# Designing a minibinder against a YbaB/EbfC family protein

The target is a YbaB/EbfC family nucleoid-associated protein from Nocardiaceae.

Target sequence: MAHTRRRRYQACRVIQAPTGGLVDYLDDWNAEQRELAIKWRRKNADLRTALAAIEVRTTSPNGEIGVTVDGQGNVTNVRLTPQGLRVGDARLSQVMLETIQRAQGEARRKADEAARPYTSDPDAVTAKKALHDLLGNPPADE

Starting binder: MSSREELLERRARRLYERLYRVLASRGPVSPAERERAERAARFLVRNYPGFDLDDLVDMYRFFYLR

The predicted pose of the binder on its target:
Amino acid sequence: MAHTRRRRYQACRVIQAPTGGLVDYLDDWNAEQRELAIKWRRKNADLRTALAAIEVRTTSPNGEIGVTVDGQGNVTNVRLTPQGLRVGDARLSQVMLETIQRAQGEARRKADEAARPYTSDPDAVTAKKALHDLLGNPPADE
Amino acid sequence: MSSREELLERRARRLYERLYRVLASRGPVSPAERERAERAARFLVRNYPGFDLDDLVDMYRFFYLR
């Protein structure tokens, strides 16, 4: 490459990375990895949208309380009923905790199901296996 | 350490800091979790060089933590 302006792209196209920024280095490294990253960025955006749409509404068995939980398990709404207001504070507290826990379990199941088409992609299976081989399975209650 | 190795180590530290924030948002982070996040960060930057850090965080979140 004869001139500085043309050198920013052509002279160092071979496998050796320039001392420039990491982004330039990655662009020179592996076009296949870049295409994979673009595909994954689109899939990640789709998955985030699907998870953001999850809304779980659960009521207690006797109708004392209703709760709403989002796809991350956050409680976003609590609804009391006249029947719930009559059961007393100790019973209401217990029913609320149980109802929240059921709603969070269902939200987790919905999140896992929404992720299944994404995580069944062969590239995702390869990445998941590599991480689990390297790190071991995550402890359930960590 | 070569210049390439230095770039990868800096990127791994940046990824690790983000993974740590994800772990810390879920509760206290044990030493074992921290060490696994450090190993994951080094692995991901080296094996998926075309991915930006946000994509790598999502890979860790979706494929390891779920």
């Amino acid at each position: 490459m004869a001139h500085t302006r043309r050198r920013r792209y052509q002279a160092c196209r071979v496998i050796q990375a320039p001392t420039g920024g990491l982004v330039d280095y990655l662009d020179d490294w592996n076009a296949e990895q870049r295409e994979l990253a673009i595909k994954w960025r689109r899939k990640n955006a789709d998955l985030r949208t699907a998870l953001a749409a999850i809304e779980v509404r659960t009521t207690s068995p006797n109708g004392e309380i209703g709760v709403t939980v989002d796809g991350q398990g956050n409680v976003t709404n609590v609804r009391l009923t006249p029947q719930g207001l009559r059961v007393g504070d100790a019973r209401l507290s217990q029913v609320m905790l149980e109802t929240i826990q059921r709603a969070q379990g269902e939200a987790r199941r919905k999140a896992d199901e929404a992720a299944r088409p994404y995580t069944s992609d062969p590239d995702a299976v390869t990445a998941k296996k590599a991480l689990h081989d390297l790190l071991g399975n995550p402890p359930a209650d960590e | 350490m070569s210049s390439r190795e230095e770039l990868l180590e800096r990127r791994a530290r940046r990824l690790y800091e983000r993974l740590y924030r994800v772990l810390a948002s879920r509760g206290p982070v044990s030493p074992a979790e921290r060490e696994r996040a450090e190993r994951a960060a080094r692995f991901l930057v080296r094996n998926y060089p075309g991915f930006d850090l946000d994509d790598l965080v999502d890979m860790y979140r979706f494929f390891y933590l779920r």

Every structure and binding outcome here is a computational prediction, and none comes from an experiment.

## R26E + L44R + D55E

What happens when the starting binder takes R26E + L44R + D55E?

Result: The modelled interaction gets much weaker, and no reliable pose emerges. Binder L44 had packed against target L131, and binder D55 had paired with target R41. A charge at that greasy contact may be costly, but the changes cannot be separated. The starting binder remains the current lead.

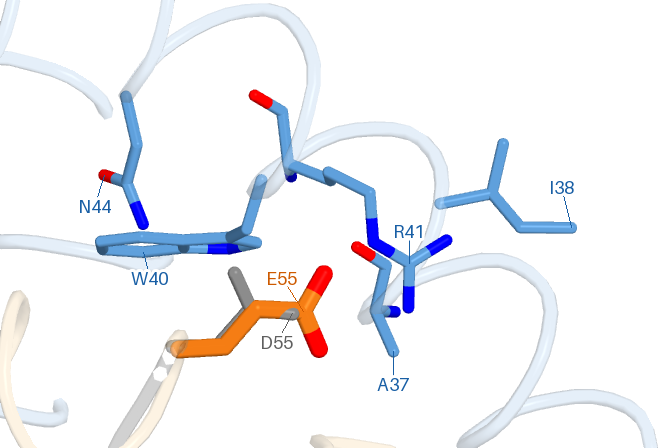
D55E overlaid on the earlier pose near target R41 and N44, with the old side chain gray, the new one orange and target residues blue. Throughout, dashed lines are the polar contacts of just the one model drawn; a bond that most other predictions lack is treated as absent in the text.

## R4N + R36K

Does R4N + R36K, in the first two helices, make a difference?

Result: The pair is predicted to be neutral and is not kept. Binder position 4 only grazes the target either way. Binder K36 loses arginine's salt bridge to target E142 and its contact with P139, but hydrogen-bonds to the L135 backbone, which may compensate.

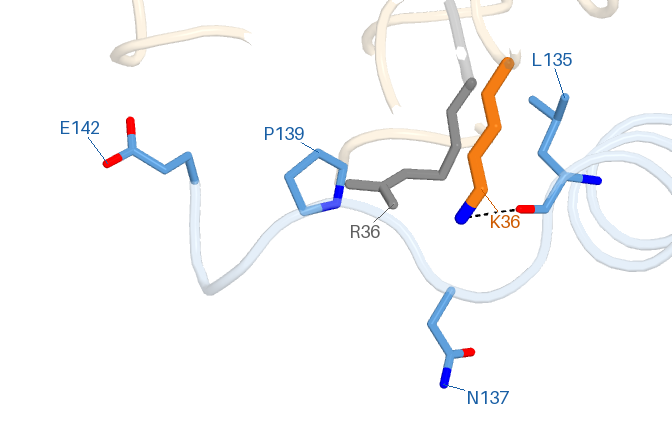
R36K beside target L135, P139 and E142.

## D58K

What does D58K, a charge reversal in helix 3, do?

Result: It is predicted to be strongly deleterious, leaving no trustworthy pose, and is discarded. Binder D58 had formed a salt bridge with target R48, so lysine probably turns attraction into repulsion.

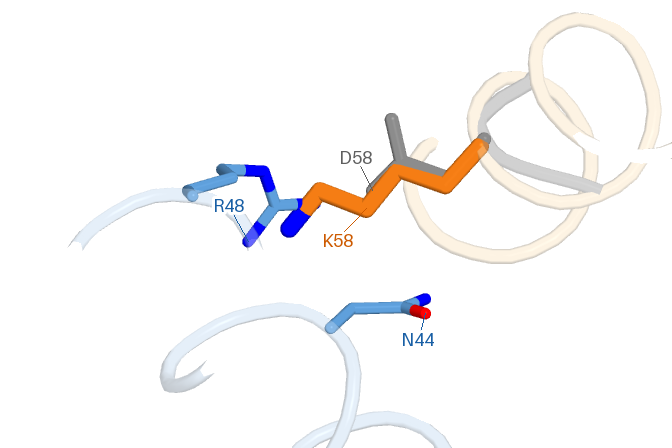
D58K overlaid on the earlier pose near target N44 and R48.

## F62W

How does a larger ring, F62W, fare in helix 3?

Result: The modelled interaction gets stronger, and this variant becomes the current lead. Binder W62 keeps phenylalanine's contacts with target L47 and L51 and adds A115 and Y118. The broader ring seems to cover more of this hydrophobic patch.

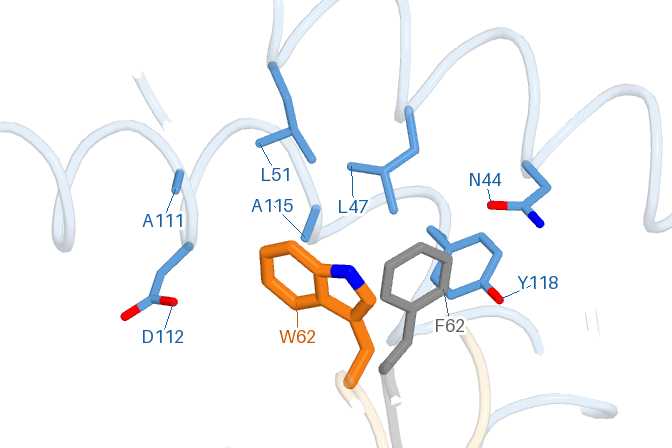
F62W among target L47, L51, A115 and Y118.

## D52E + F63A

What follows from lengthening an acid and trimming a ring with D52E + F63A?

Result: The pair is predicted to be very harmful and is dropped, with no dependable pose. Binder F63 had nestled among target W40, Y118, T119, A124, A127 and K128, a space alanine probably leaves empty. Lengthening binder D52 could also disturb its salt bridge to target R41.

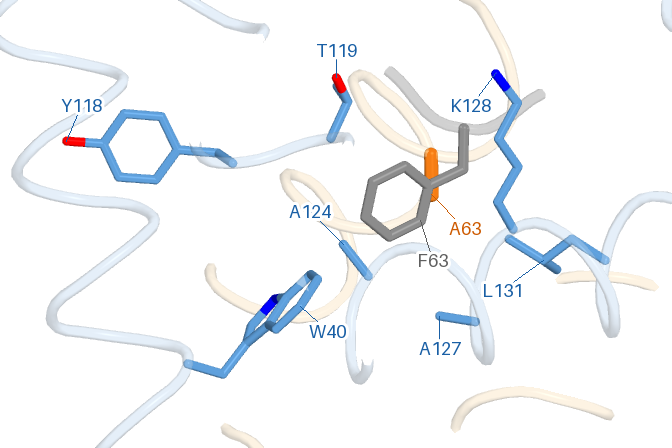
F63A near target W40, Y118, A124 and K128.

## E33Y + F63L

How does the current lead respond to E33Y + F63L?

Result: The predicted benefit is large, making this the current lead. Binder Y33 rests on target P139, where glutamate had no stable contact. Binder L63 gives up target W40 and A127 but retains Y118, T119, A124 and K128. The pose moves, and binder R39 gains a hydrogen bond to the target L134 backbone. Either change could be responsible.

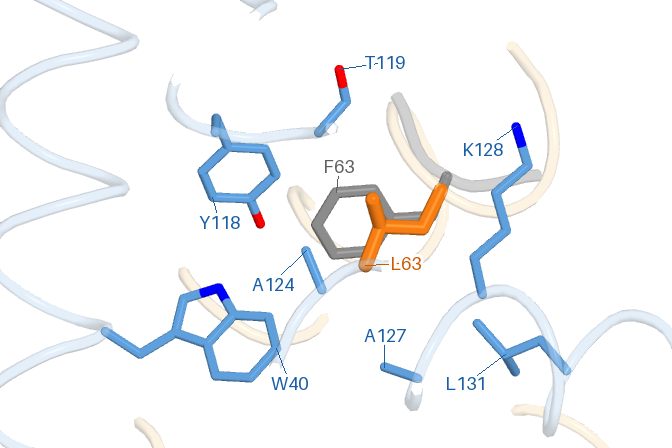
F63L among target Y118, T119, A124 and K128.

## E5K + N47D + F51G

What comes of E5K + N47D + F51G?

Result: The modelled interaction weakens sharply, the pose becomes uncertain, and the current lead stands. Binder E5 and N47 had no lasting target contacts, whereas binder F51 lay against target L36, A37 and W40. Losing that ring for a flexible glycine is a plausible cause.

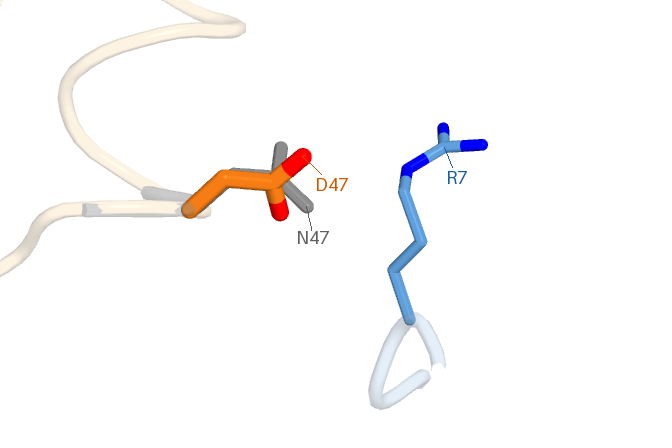
N47D overlaid on the earlier pose near target R7.

## P49A + M59E

Is P49A + M59E, spanning a loop and helix 3, an advantage?

Result: It is predicted to be highly deleterious, yields no reliable pose and is set aside. Binder P49 had touched target W29, and binder M59 had touched target W40. Alanine may loosen the loop, while glutamate is probably a poor partner for an aromatic face.

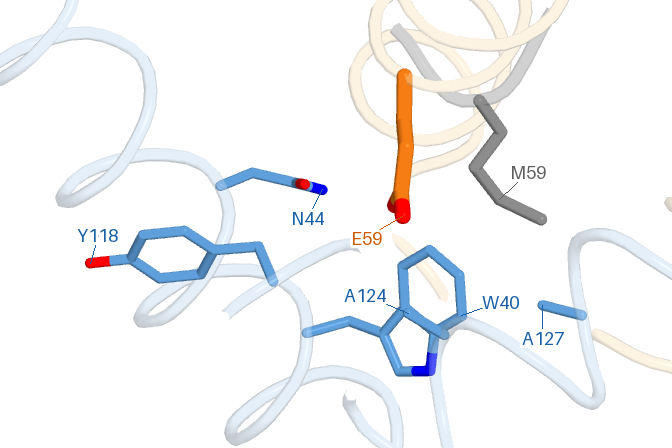
M59E near target W40 and N44.

## F51V

What does F51V do on its own in the loop?

Result: The modelled interaction gets much weaker, so the current lead keeps F51. Binder V51 touches target W40 but loses L36 and A37. The pose shifts, and binder W62 loses target A111 and A115. In this background, the ring apparently helps seat the binder.

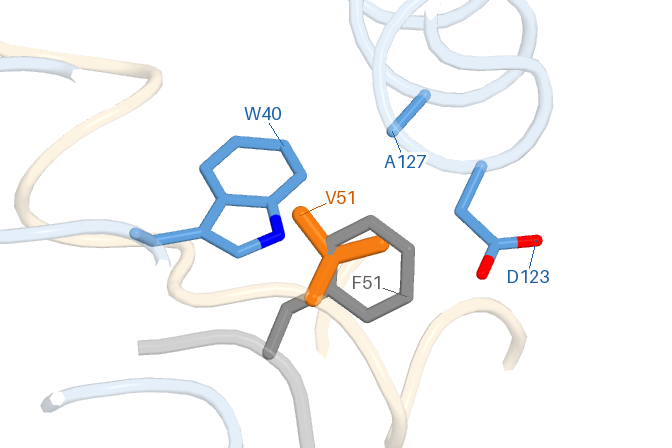
F51V near target W40 and A127, with the earlier binder overlaid on the new pose.

## R36E + Y64L

Where does R36E + Y64L take the design?

Result: The pair is predicted to be severely harmful and is rejected, without a convincing pose. Binder R36 had donated a hydrogen bond to the target L135 backbone, which glutamate's side chain cannot do. Binder Y64 had contacted target L131, H132, L135 and P138 and bonded to the G136 backbone. Either loss might matter.

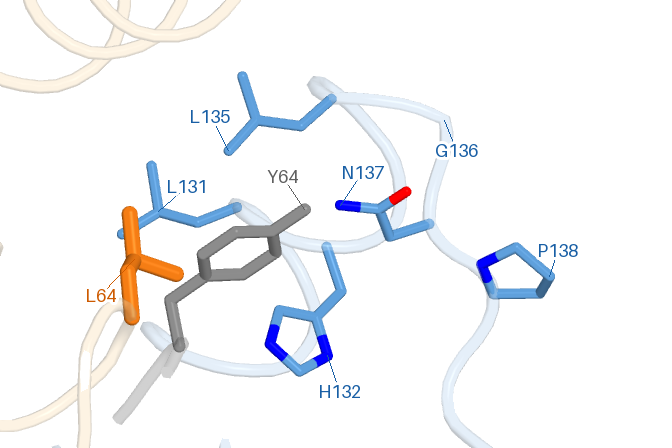
Y64L near target L131, L135, G136 and P138.

## A40N + D54E

How do two modest enlargements, A40N + D54E, turn out?

Result: The modelled interaction is far weaker, no pose is well supported, and neither change is kept. Binder A40 had sat against target L135, where a larger polar group may fit badly. Binder D54 had only brushed target R48.

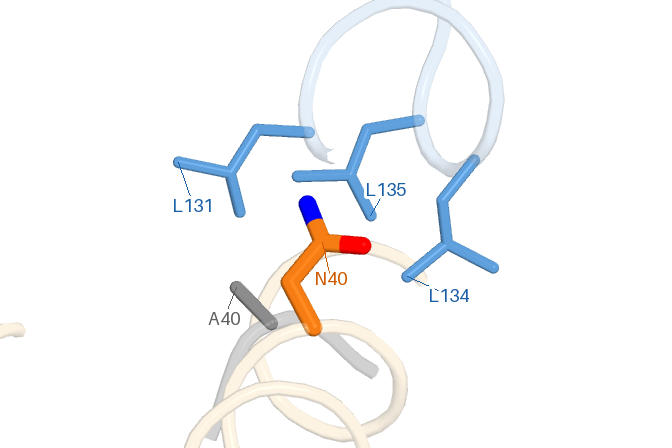
A40N overlaid on the earlier pose near target L131, L134 and L135.

## Y33F + L63Q + R66N

What is the effect of Y33F + L63Q + R66N?

Result: This variant is predicted to be strongly deleterious and is dropped, lacking a credible pose. Binder Q63 would bring a polar amide to leucine's place by target Y118 and A124, and binder N66 cannot keep the salt bridge to target D112. Binder F33 lacks only the hydroxyl of the tyrosine beside target P139, so it seems a less likely cause.

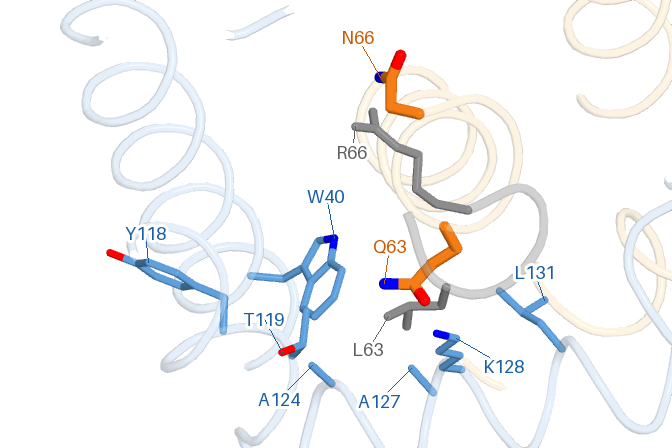
L63Q + R66N, with target Y118, A124 and K128 drawn.

## L44F + G50L + D58F + Y64W

What happens with four bulkier side chains, L44F + G50L + D58F + Y64W?

Result: The set is predicted to be helpful and becomes the current lead. Binder F44 stays on target L131, and binder L50 reaches target Q33 and R34. Binder F58 trades a salt bridge for packing against target N44, L47, R48, L51 and Y118. Binder W64 leaves target H132 but adds N137 and P139. The pose shifts, and wider packing may explain the gain, though no single change can be credited.

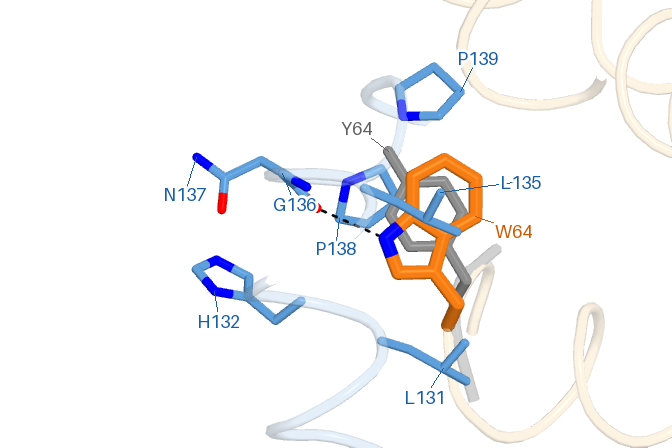
Y64W beside target L131, L135, N137, P138 and P139.

## Y33E + F51A + W64F + R66Q

How does Y33E + F51A + W64F + R66Q compare with the current lead?

Result: It is predicted to be harmless, but brings no gain and is not adopted. Binder E33 and Q66 make no stable target contacts, and binder A51 just grazes target A37. In a shifted pose, binder F64 settles on target A127, K128 and L131, and binder Y48 gains target W40. The contacts do not clearly explain why so many losses are tolerated.

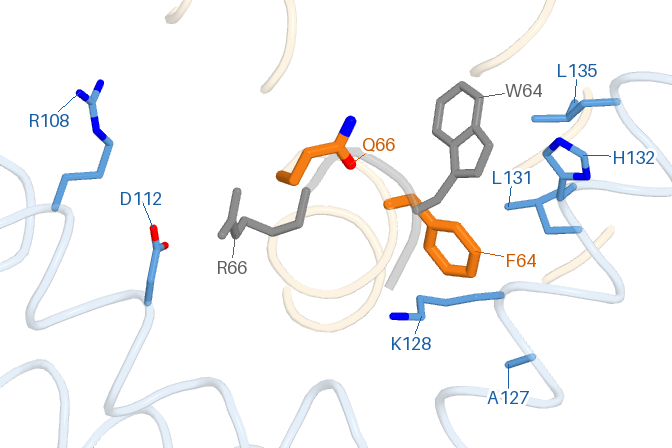
W64F + R66Q, with target R108, D112, K128 and L131 drawn.

## N47D + Y48L + P49W + M59L

What does N47D + Y48L + P49W + M59L, mostly in and beside the loop, produce?

Result: A far weaker modelled interaction with an uncertain pose leaves the current lead in place. Binder Y48 had contacted target L36, binder P49 target W29 and Q33, and binder M59 target W40. Binder N47 had only skimmed target Q33. Reshaping the loop may spoil its fit, but the cause is unresolved.

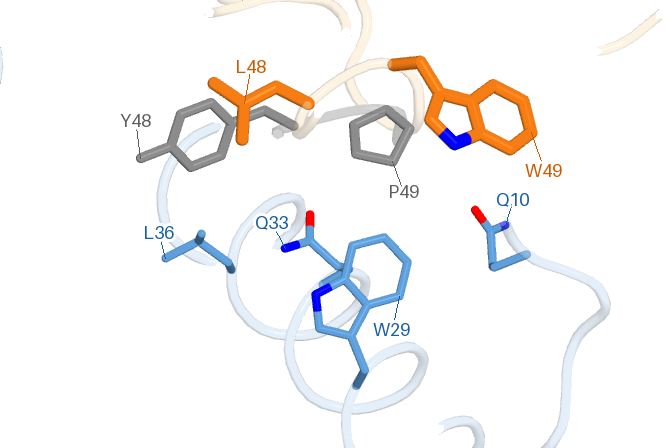
P49W + Y48L overlaid on the earlier pose near target W29, Q33 and L36.

## F43L + D54V + Y60A + L63V

How does the binder take F43L + D54V + Y60A + L63V?

Result: The combination is predicted to be very harmful and is discarded. Binder L43 still touches target L134, and binder Y60 had little contact to lose. Binder V54 loses a backbone hydrogen bond with target R48, while binder V63 gains target T119 but loses W40, A124 and K128. The pose moves, and thinner packing may be to blame.

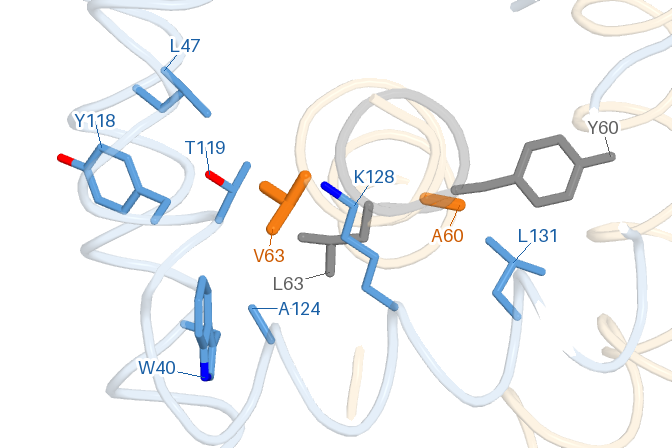
L63V + Y60A, with target W40, Y118, T119 and K128 drawn.

## Y33N + F43W + F51V

What results from Y33N + F43W + F51V?

Result: The variant is predicted to be beneficial and becomes the current lead. Binder W43 extends from target L134 onto A127, A130 and L131. Binder N33 loses backbone hydrogen bonds to target N137 and P138. Binder V51 keeps only target A37, but binder Y48 picks up target W40. The added packing may offset F51V, which alone was predicted to harm an earlier design.

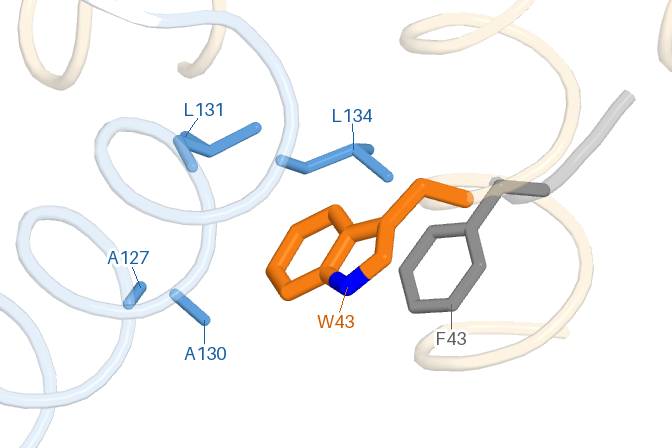
F43W against target A127, A130, L131 and L134.

## What this target wants from a binder

That last variant is the best overall, with a confidently modelled interface and much stronger predicted binding than the start.

Final binder: MSSREELLERRARRLYERLYRVLASRGPVSPANRERAERAARWFVRNYPLVDLDDLVFMYRWLWLR

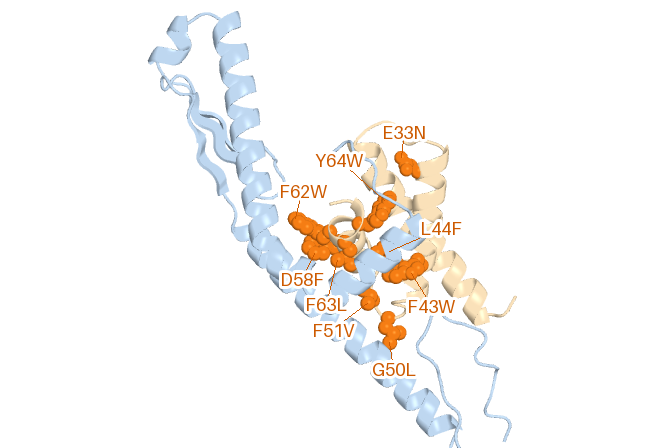
The final complex, with the target pale blue, the binder pale orange and side chains that differ from the start as orange spheres.

The predictions favor broad hydrophobic packing. Binder W62, the only improvement made in isolation, joins binder F58 on target L47, L51 and Y118. Binder L63 and M59 cover target W40, with leucine or phenylalanine at 63 faring better than variants carrying smaller or polar residues. Around target L131 to L135, the predictions favor aromatics at binder 43, 44 and 64 and a small alanine at 40. Binder Y48, P49 and L50 cover target Q33 to W40.

Among polar contacts, the models favor acids at binder 52 and 55 facing target R41, and a basic residue at binder 36 bonding to the target backbone. Binder R66 pairs with target D112 but appears replaceable.

The predictions argue against a positive charge at binder 58 and, less directly, against polar or charged groups at 40, 44, 59 and 63. They favor shrinking binder F51 only once other packing is in place.